The target is the transcriptional activator HlyU from Vibrionaceae.

Target sequence: MGLFSRLFGSSTATEPTVEPVEYKSFLIYPNSEPDGSQFRIAGKLTKEINGELKEHRFIRSDVISSKANADELMVSKAKVLIDQLGDSLFK

Starting binder sequence: SDLARALVEIAQEAYEEYIKNNPDKDKKAFAEFMFEKMKKNKNFSKFADYFKKEIDKIKKRIKPDDSLEDVKYMFIQDFLDYLLELQ

The predicted pose of the binder on its target:
Amino acid sequence: MGLFSRLFGSSTATEPTVEPVEYKSFLIYPNSEPDGSQFRIAGKLTKEINGELKEHRFIRSDVISSKANADELMVSKAKVLIDQLGDSLFK
Amino acid sequence: SDLARALVEIAQEAYEEYIKNNPDKDKKAFAEFMFEKMKKNKNFSKFADYFKKEIDKIKKRIKPDDSLEDVKYMFIQDFLDYLLELQ
């Protein structure tokens, strides 16, 4: 009741259960967005660079009927973006 | 990769030019503007026919609350994935 209560009631715009995927010092936060009866692949990427937290919005035009599947695909495609651009994705 | 960086540069330059010259900030027109810039770029001009379907998909999926920057990111992230599949 205590910690669980706080997780539900104290979210700072995130669900208390958000668990990012770590990849090459990036954190990947899948959070695919409702689009009618489907979900648009979306989320964000973060990395701490020189003591600053950098963020980059991840957003695709693709939609998928399962949020879980969309979030899995978001993580996979975010890794590709990181592999291709590295820190340059924050420019 | 060099190709990925070129894609980001096209999109960012198009974004900066578009917001300067287009006060109504039409998001679908912006997507077309980036696509036209890509078609004229020597790194990407040979892929133009393959990219047409992708730009049509982007335009169809733009939501009223998406920003111009969201459209820029969607362009980069959709096309990068597509380019890698062509290789």

The structures and binding changes described here are a computational model's predictions, not experimental observations.

The first variant changes Y to N at position 73, in the binder's fourth helix, and is predicted to render the binder stickier toward the target. The tyrosine lies against target H56 and R57. The smaller asparagine instead hydrogen-bonds to the backbone of R57, a role that binder Q77 gives up. A short polar side chain plausibly suits this target strand better than a bulky ring. This variant becomes the parent, the design on which further edits are made.

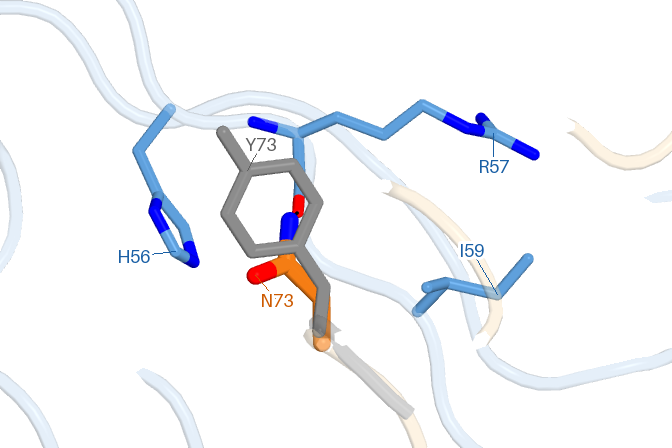
Y to N at position 73 near target H56, R57 and I59, with the old side chain gray, the new one orange and target residues blue. Only one of the repeated predictions is pictured each time, with dashes for its possible hydrogen bonds; some don't hold up in repeat predictions, and the text doesn't count them.

When introduced together, A to I at position 4 and R to Y at position 61 have essentially no effect on predicted binding. In the first helix, isoleucine rests against target L85, which alanine only grazes. In the third, tyrosine keeps the contact with target S61 but loses a backbone hydrogen bond to target R40. A gain may offset a loss, or neither may matter much. The parent stays.

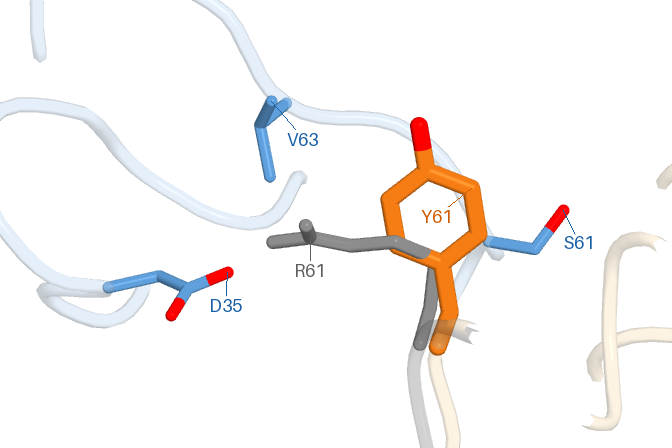
R to Y at position 61, with target D35, S61 and V63.

According to the model, M to V at position 74 with Q to D at position 77 greatly decreases binding. The methionine, in the fourth helix, spans target I59, R60 and S61, whereas valine misses R60. Aspartate trades the glutamine's contacts with R60 for hydrogen bonds to target H56 and the I59 backbone. Shorter side chains may fill this site poorly, but neither edit can be blamed alone, and both are dropped.

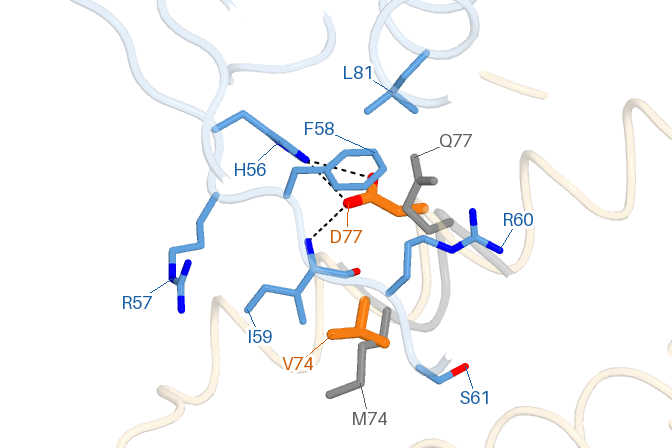
Q to D at position 77 and M to V at position 74, with target H56 through S61 and L81.

A to L at position 4 with K to E at position 63 is expected to make the binder far less sticky. The parent's lysine, in the loop before the fourth helix, hydrogen-bonds to the backbone of target P34 and lies against target D35 and R40. Glutamate could be repelled by D35, while leucine adds bulk near target Q84 and L85. The model cannot place this variant reliably, so these explanations are tentative. Neither edit is kept.

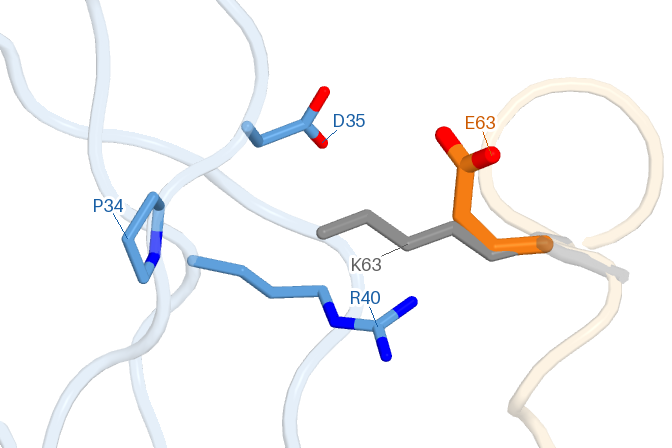
K to E at position 63, laid onto the parent's pose, with target P34, D35 and R40.

Introduced alone, R to K at position 5 leaves predicted binding about the same. The arginine, in the first helix, only brushes target L85 and S88, and lysine makes similarly faint contact with these and Q84. Exchanging one long, positive side chain for another seems to matter little at so loose a contact. The parent is retained.

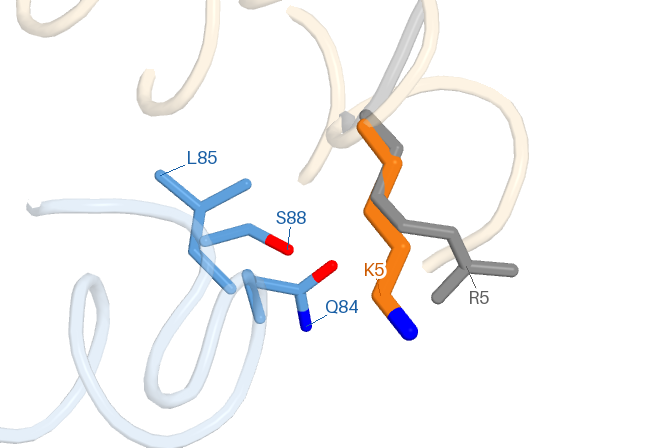
R to K at position 5, with target Q84, L85 and S88.

The next variant combines R to K at position 61, D to W at position 70, M to Y at position 74 and D to S at position 78. In the model, binding decreases sharply. The edits remove the acid that pairs with target R57, replace the methionine lying across target I59 to S61, and alter both residues 61 and 78 beside target S61. The large rings may crowd the strand, but no dependable pose emerges to show which edit matters. All are discarded.

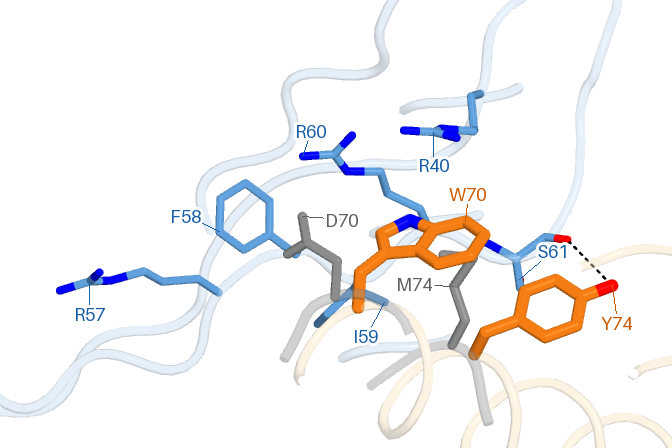
M to Y at position 74 and D to W at position 70, with target R40 and R57 through S61.

D to E at position 66 with M to L at position 74 renders the binder much less sticky in the prediction. The glutamate, in the loop, keeps the salt bridge to target R40 and adds one to R57, while leucine touches the same target residues as methionine. Binder D70, however, loses its close fit against target R57 and I59. The contacts do not readily explain so large a decline, though branched leucine may fit less well than flexible methionine. The parent stands.

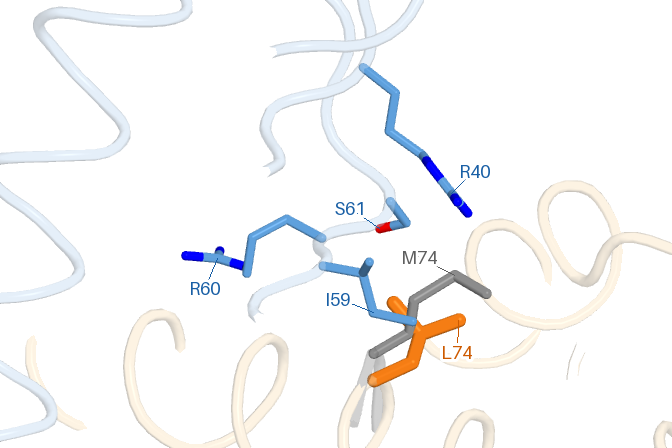
M to L at position 74, with target R40, I59, R60 and S61.

When introduced into the fourth helix, K to R at position 72 impairs predicted binding. Neither side chain holds a lasting contact with the target, and the changes elsewhere are added contacts, so the interface offers no clear explanation. The lysine stays.

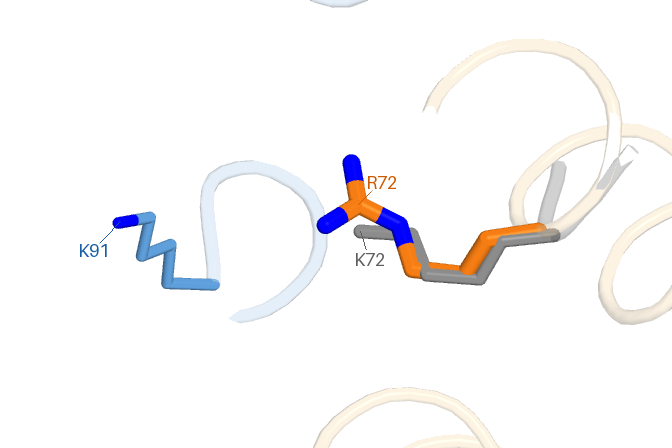
K to R at position 72, with target K91.

According to the model, combining V to A at position 8, K to R at position 63, L to V at position 80 and Y to L at position 82 increases binding. The arginine gives up the lysine's contacts with target P34 and D35 and forms a salt bridge with target E33, despite nearby positive charges on target R40 and R57. Binder A8 still meets target L85, and binder V80 still meets target L81 and Q84. Position 82 has no regular target contact before or after.

Binder A4 and R5 also settle against target Q84 and L85, respectively. The salt bridge or this closer fit could account for the gain, but no edit is isolated. All four pass into the new parent.

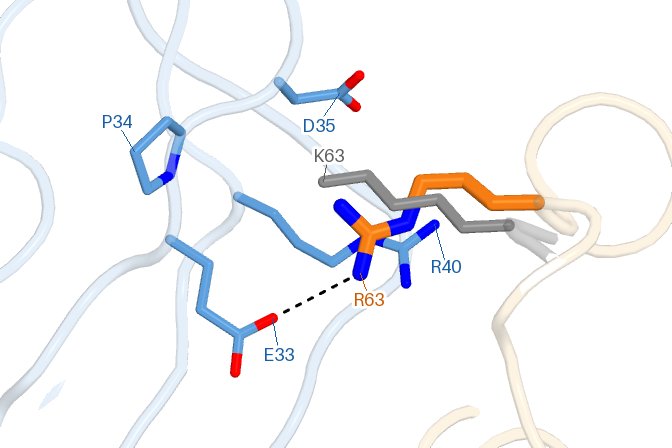
K to R at position 63, with target E33, P34, D35 and R40.

I to L at position 58 with D to N at position 78 is predicted to leave the binder about as sticky as before. Residue 58, in the third helix, only skims target S61 in either form. Asparagine preserves the aspartate's hydrogen bond to S61, suggesting that this bond matters more than the charge. Binder R63 switches its salt bridge from target E33 to D35. The edits are not carried forward.

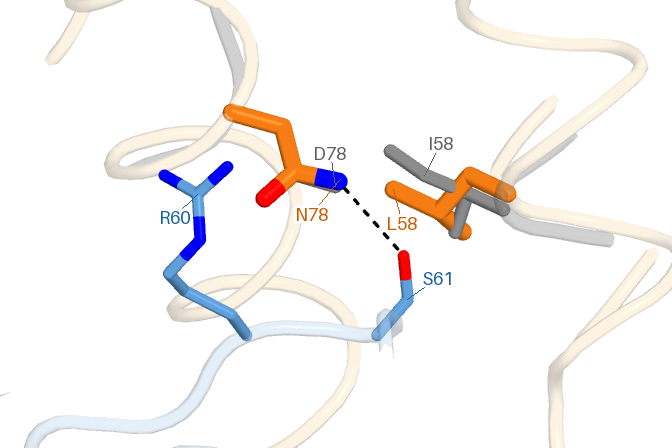
D to N at position 78 and I to L at position 58, with target R60 and S61.

Introduced together, R to M at position 63 and M to Y at position 74 severely impair predicted binding. Methionine at 63 still lies against target R40 but cannot form a salt bridge with E33. Tyrosine at 74 hydrogen-bonds to R40 and keeps target I59, yet loses R60 and S61. Either the lost charge pair or the poorer coverage of the strand could be responsible. The parent remains.

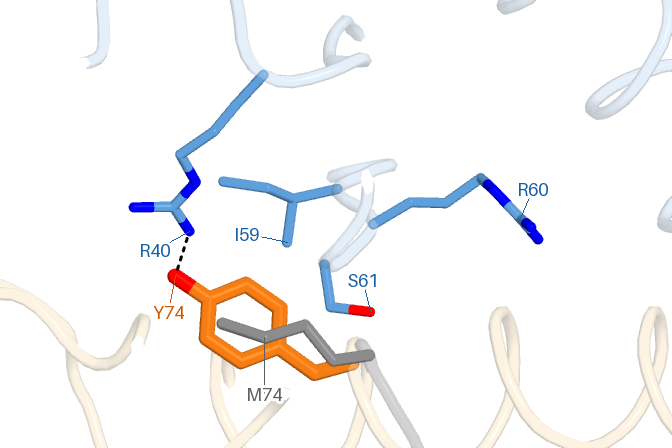
M to Y at position 74, with target R40, I59, R60 and S61.

In the structural model, S to T at position 1 with Q to N at position 77 decreases binding. Threonine preserves the hydrogen bonds from the binder's N terminus to target Q84. Asparagine stays against target F58 and adds hydrogen bonds to target H56 and the I59 backbone, while binder R61 loses its backbone bond to target R40. As with aspartate at 77, new hydrogen bonds accompany a poorer result, perhaps because a shorter side chain makes them only by shifting its neighbors. Neither edit is kept.

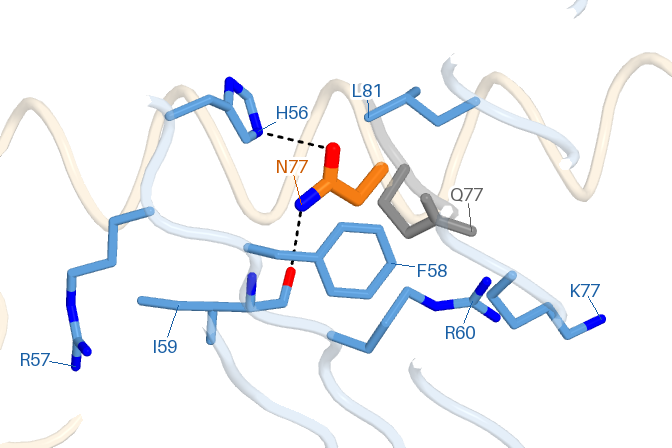
Q to N at position 77, with target H56 through R60, K77 and L81.

R to Y at position 63 with I to N at position 76 makes the binder far less sticky, as modelled. Tyrosine keeps the contact with target R40 but forfeits the salt bridge to E33. In the fourth helix, asparagine loses the isoleucine's light touch on target L81 and L85. The binder shifts, and its S1 and A4 come away from target Q84. The lost charge and a polar group in a nonpolar setting may both contribute. The parent is unchanged.

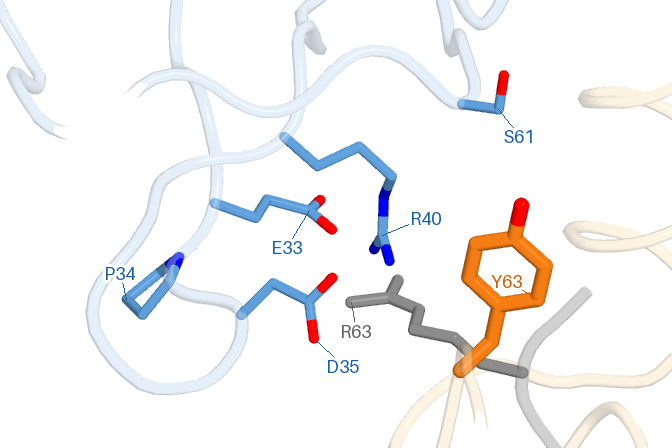
R to Y at position 63, with target E33, P34, D35, R40 and S61.

When introduced as a set, I to Q at position 58, D to W at position 70, Q to L at position 77 and V to L at position 80 greatly impair predicted binding. The new contacts are uncertain because the model finds no convincing placement. Tryptophan cannot supply the salt bridge to target R57, and leucine at 77 has no polar group to offer the strand around target F58. Leucine at 80 is a less likely cause, since earlier parents carry it. The set is dropped.

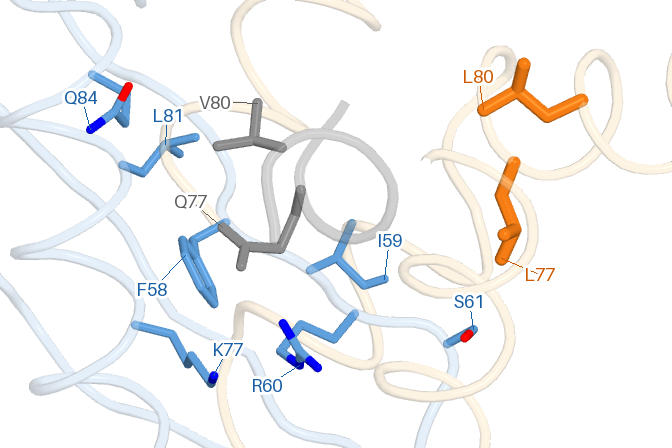
Q to L at position 77 and V to L at position 80, laid onto the parent's pose, with target F58 through S61, K77, L81 and Q84.

According to the model, R to Y at position 63 with V to A at position 80 sharply decreases binding. The pose is again unreliable. Tyrosine removes the positive charge facing target E33, and alanine may be too small to cover target L81 and Q84 as valine does. Both edits are set aside.

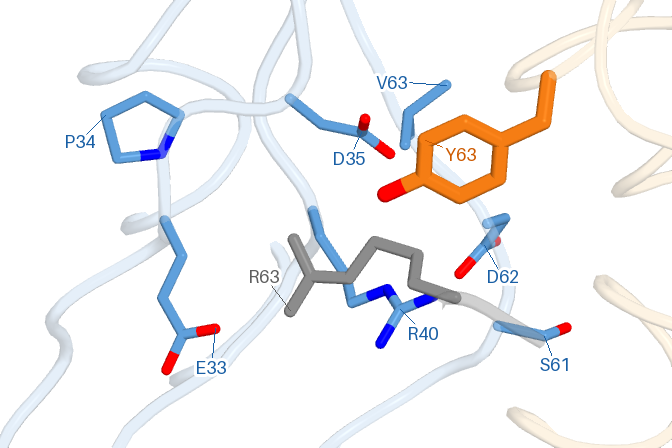
R to Y at position 63, laid onto the parent's pose, with target E33 through D35, R40 and S61 through V63.

R to S at position 61 is expected to render the binder neither more nor less sticky. The serine retains both the contact with target S61 and the backbone hydrogen bond to target R40. Together with the earlier tyrosine variant, this suggests that the arginine's length and charge are dispensable here. The parent is kept.

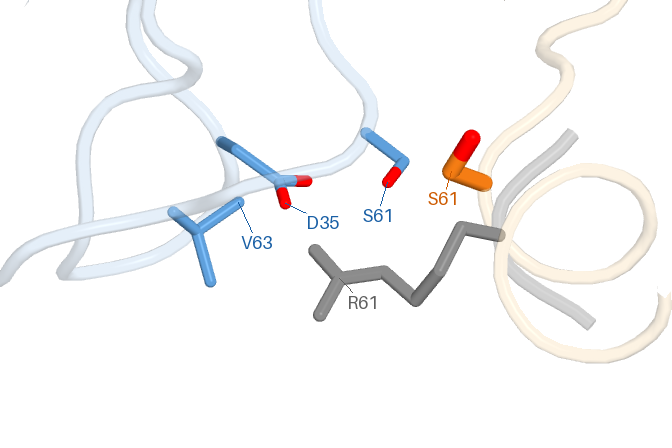
R to S at position 61, with target D35, S61 and V63.

Introduced on its own, M to H at position 74 strongly impairs predicted binding. Histidine stays against target R60 and S61 and hydrogen-bonds to the side chain and backbone of S61, but it loses target I59. Polar bonds apparently cannot replace the methionine's nonpolar fit. Because the leucine variant keeps I59 and also fares badly, shape and flexibility probably count as well. Methionine stays.

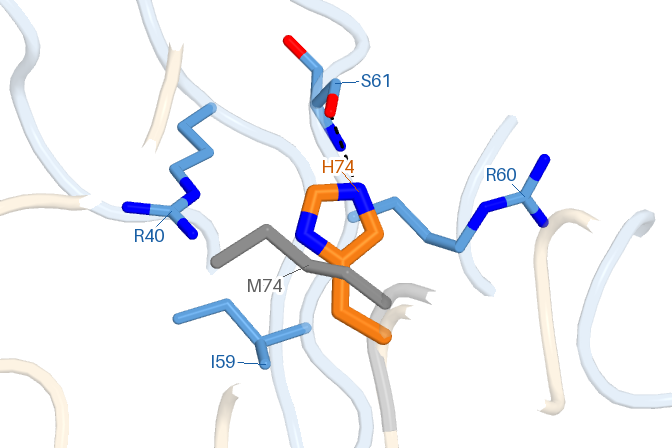
M to H at position 74, with target R40, I59, R60 and S61.

In the model, R to K at position 5 with F to L at position 30 increases binding. Lysine keeps the arginine's contact with target L85 but not S88, and binder R63 loses its salt bridge to target E33. Position 30, in the second helix, has no sustained target contact in either form, so the contacts do not explain the gain. The lysine edit is neutral in an earlier parent, which hints at an indirect effect of leucine on the binder's fold, but leucine is never tried alone. Both edits are kept.

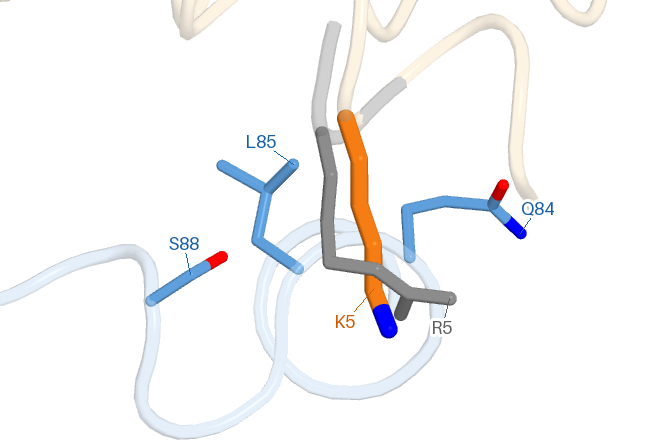
R to K at position 5, with target Q84, L85 and S88.

This last variant is the best overall, with a confidently modelled interface and predicted binding far better than that of the starting design. It carries K5, A8, L30, R63, N73, V80 and L82.

Final binder sequence: SDLAKALAEIAQEAYEEYIKNNPDKDKKALAEFMFEKMKKNKNFSKFADYFKKEIDKIKKRIRPDDSLEDVKNMFIQDFVDLLLELQ

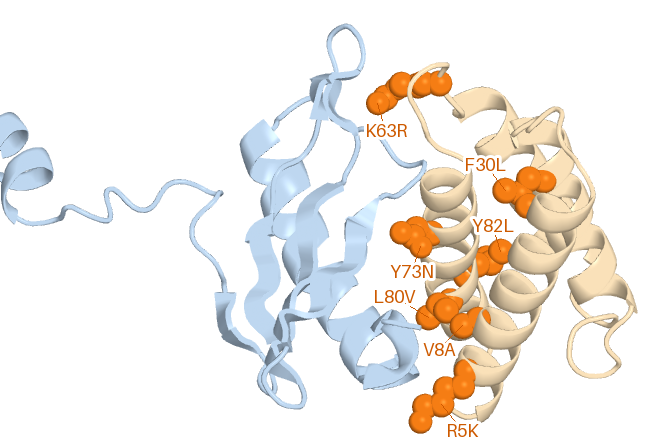
The final complex, with the target pale blue, the binder pale orange and side chains that differ from the start as orange spheres.

The predictions favor a binder whose fourth helix lies along target H56 to S61. At binder position 74 they favor flexible, nonpolar methionine across target I59, R60 and S61. Every variant replacing it fares far worse, though only histidine is tried alone. Position 73 suits a small polar side chain that bonds to the target backbone, and position 77 appears to need the reach and polarity of glutamine. Position 78 calls for a hydrogen-bonding partner for target S61, either aspartate or asparagine.

Around this center, the favored design matches the target's charges. Binder D66 pairs with target R40, D70 with target R57, and D81 with target R60 and K77, while binder K57 pairs with target D62. Binder position 63 is best left positive, within reach of target E33 or D35. On the target's helix, binder S1 hydrogen-bonds to Q84, and modest nonpolar side chains at binder positions 4, 8 and 80 cover L81, Q84 and L85. Binder positions 5 and 61 tolerate some variation.

The predictions argue against large rings at binder positions 70, 73 and 74, shorter side chains at 77, and neutral or acidic residues at 63, although much of this evidence comes from combined edits. They also caution against giving up a close nonpolar fit merely to add hydrogen bonds.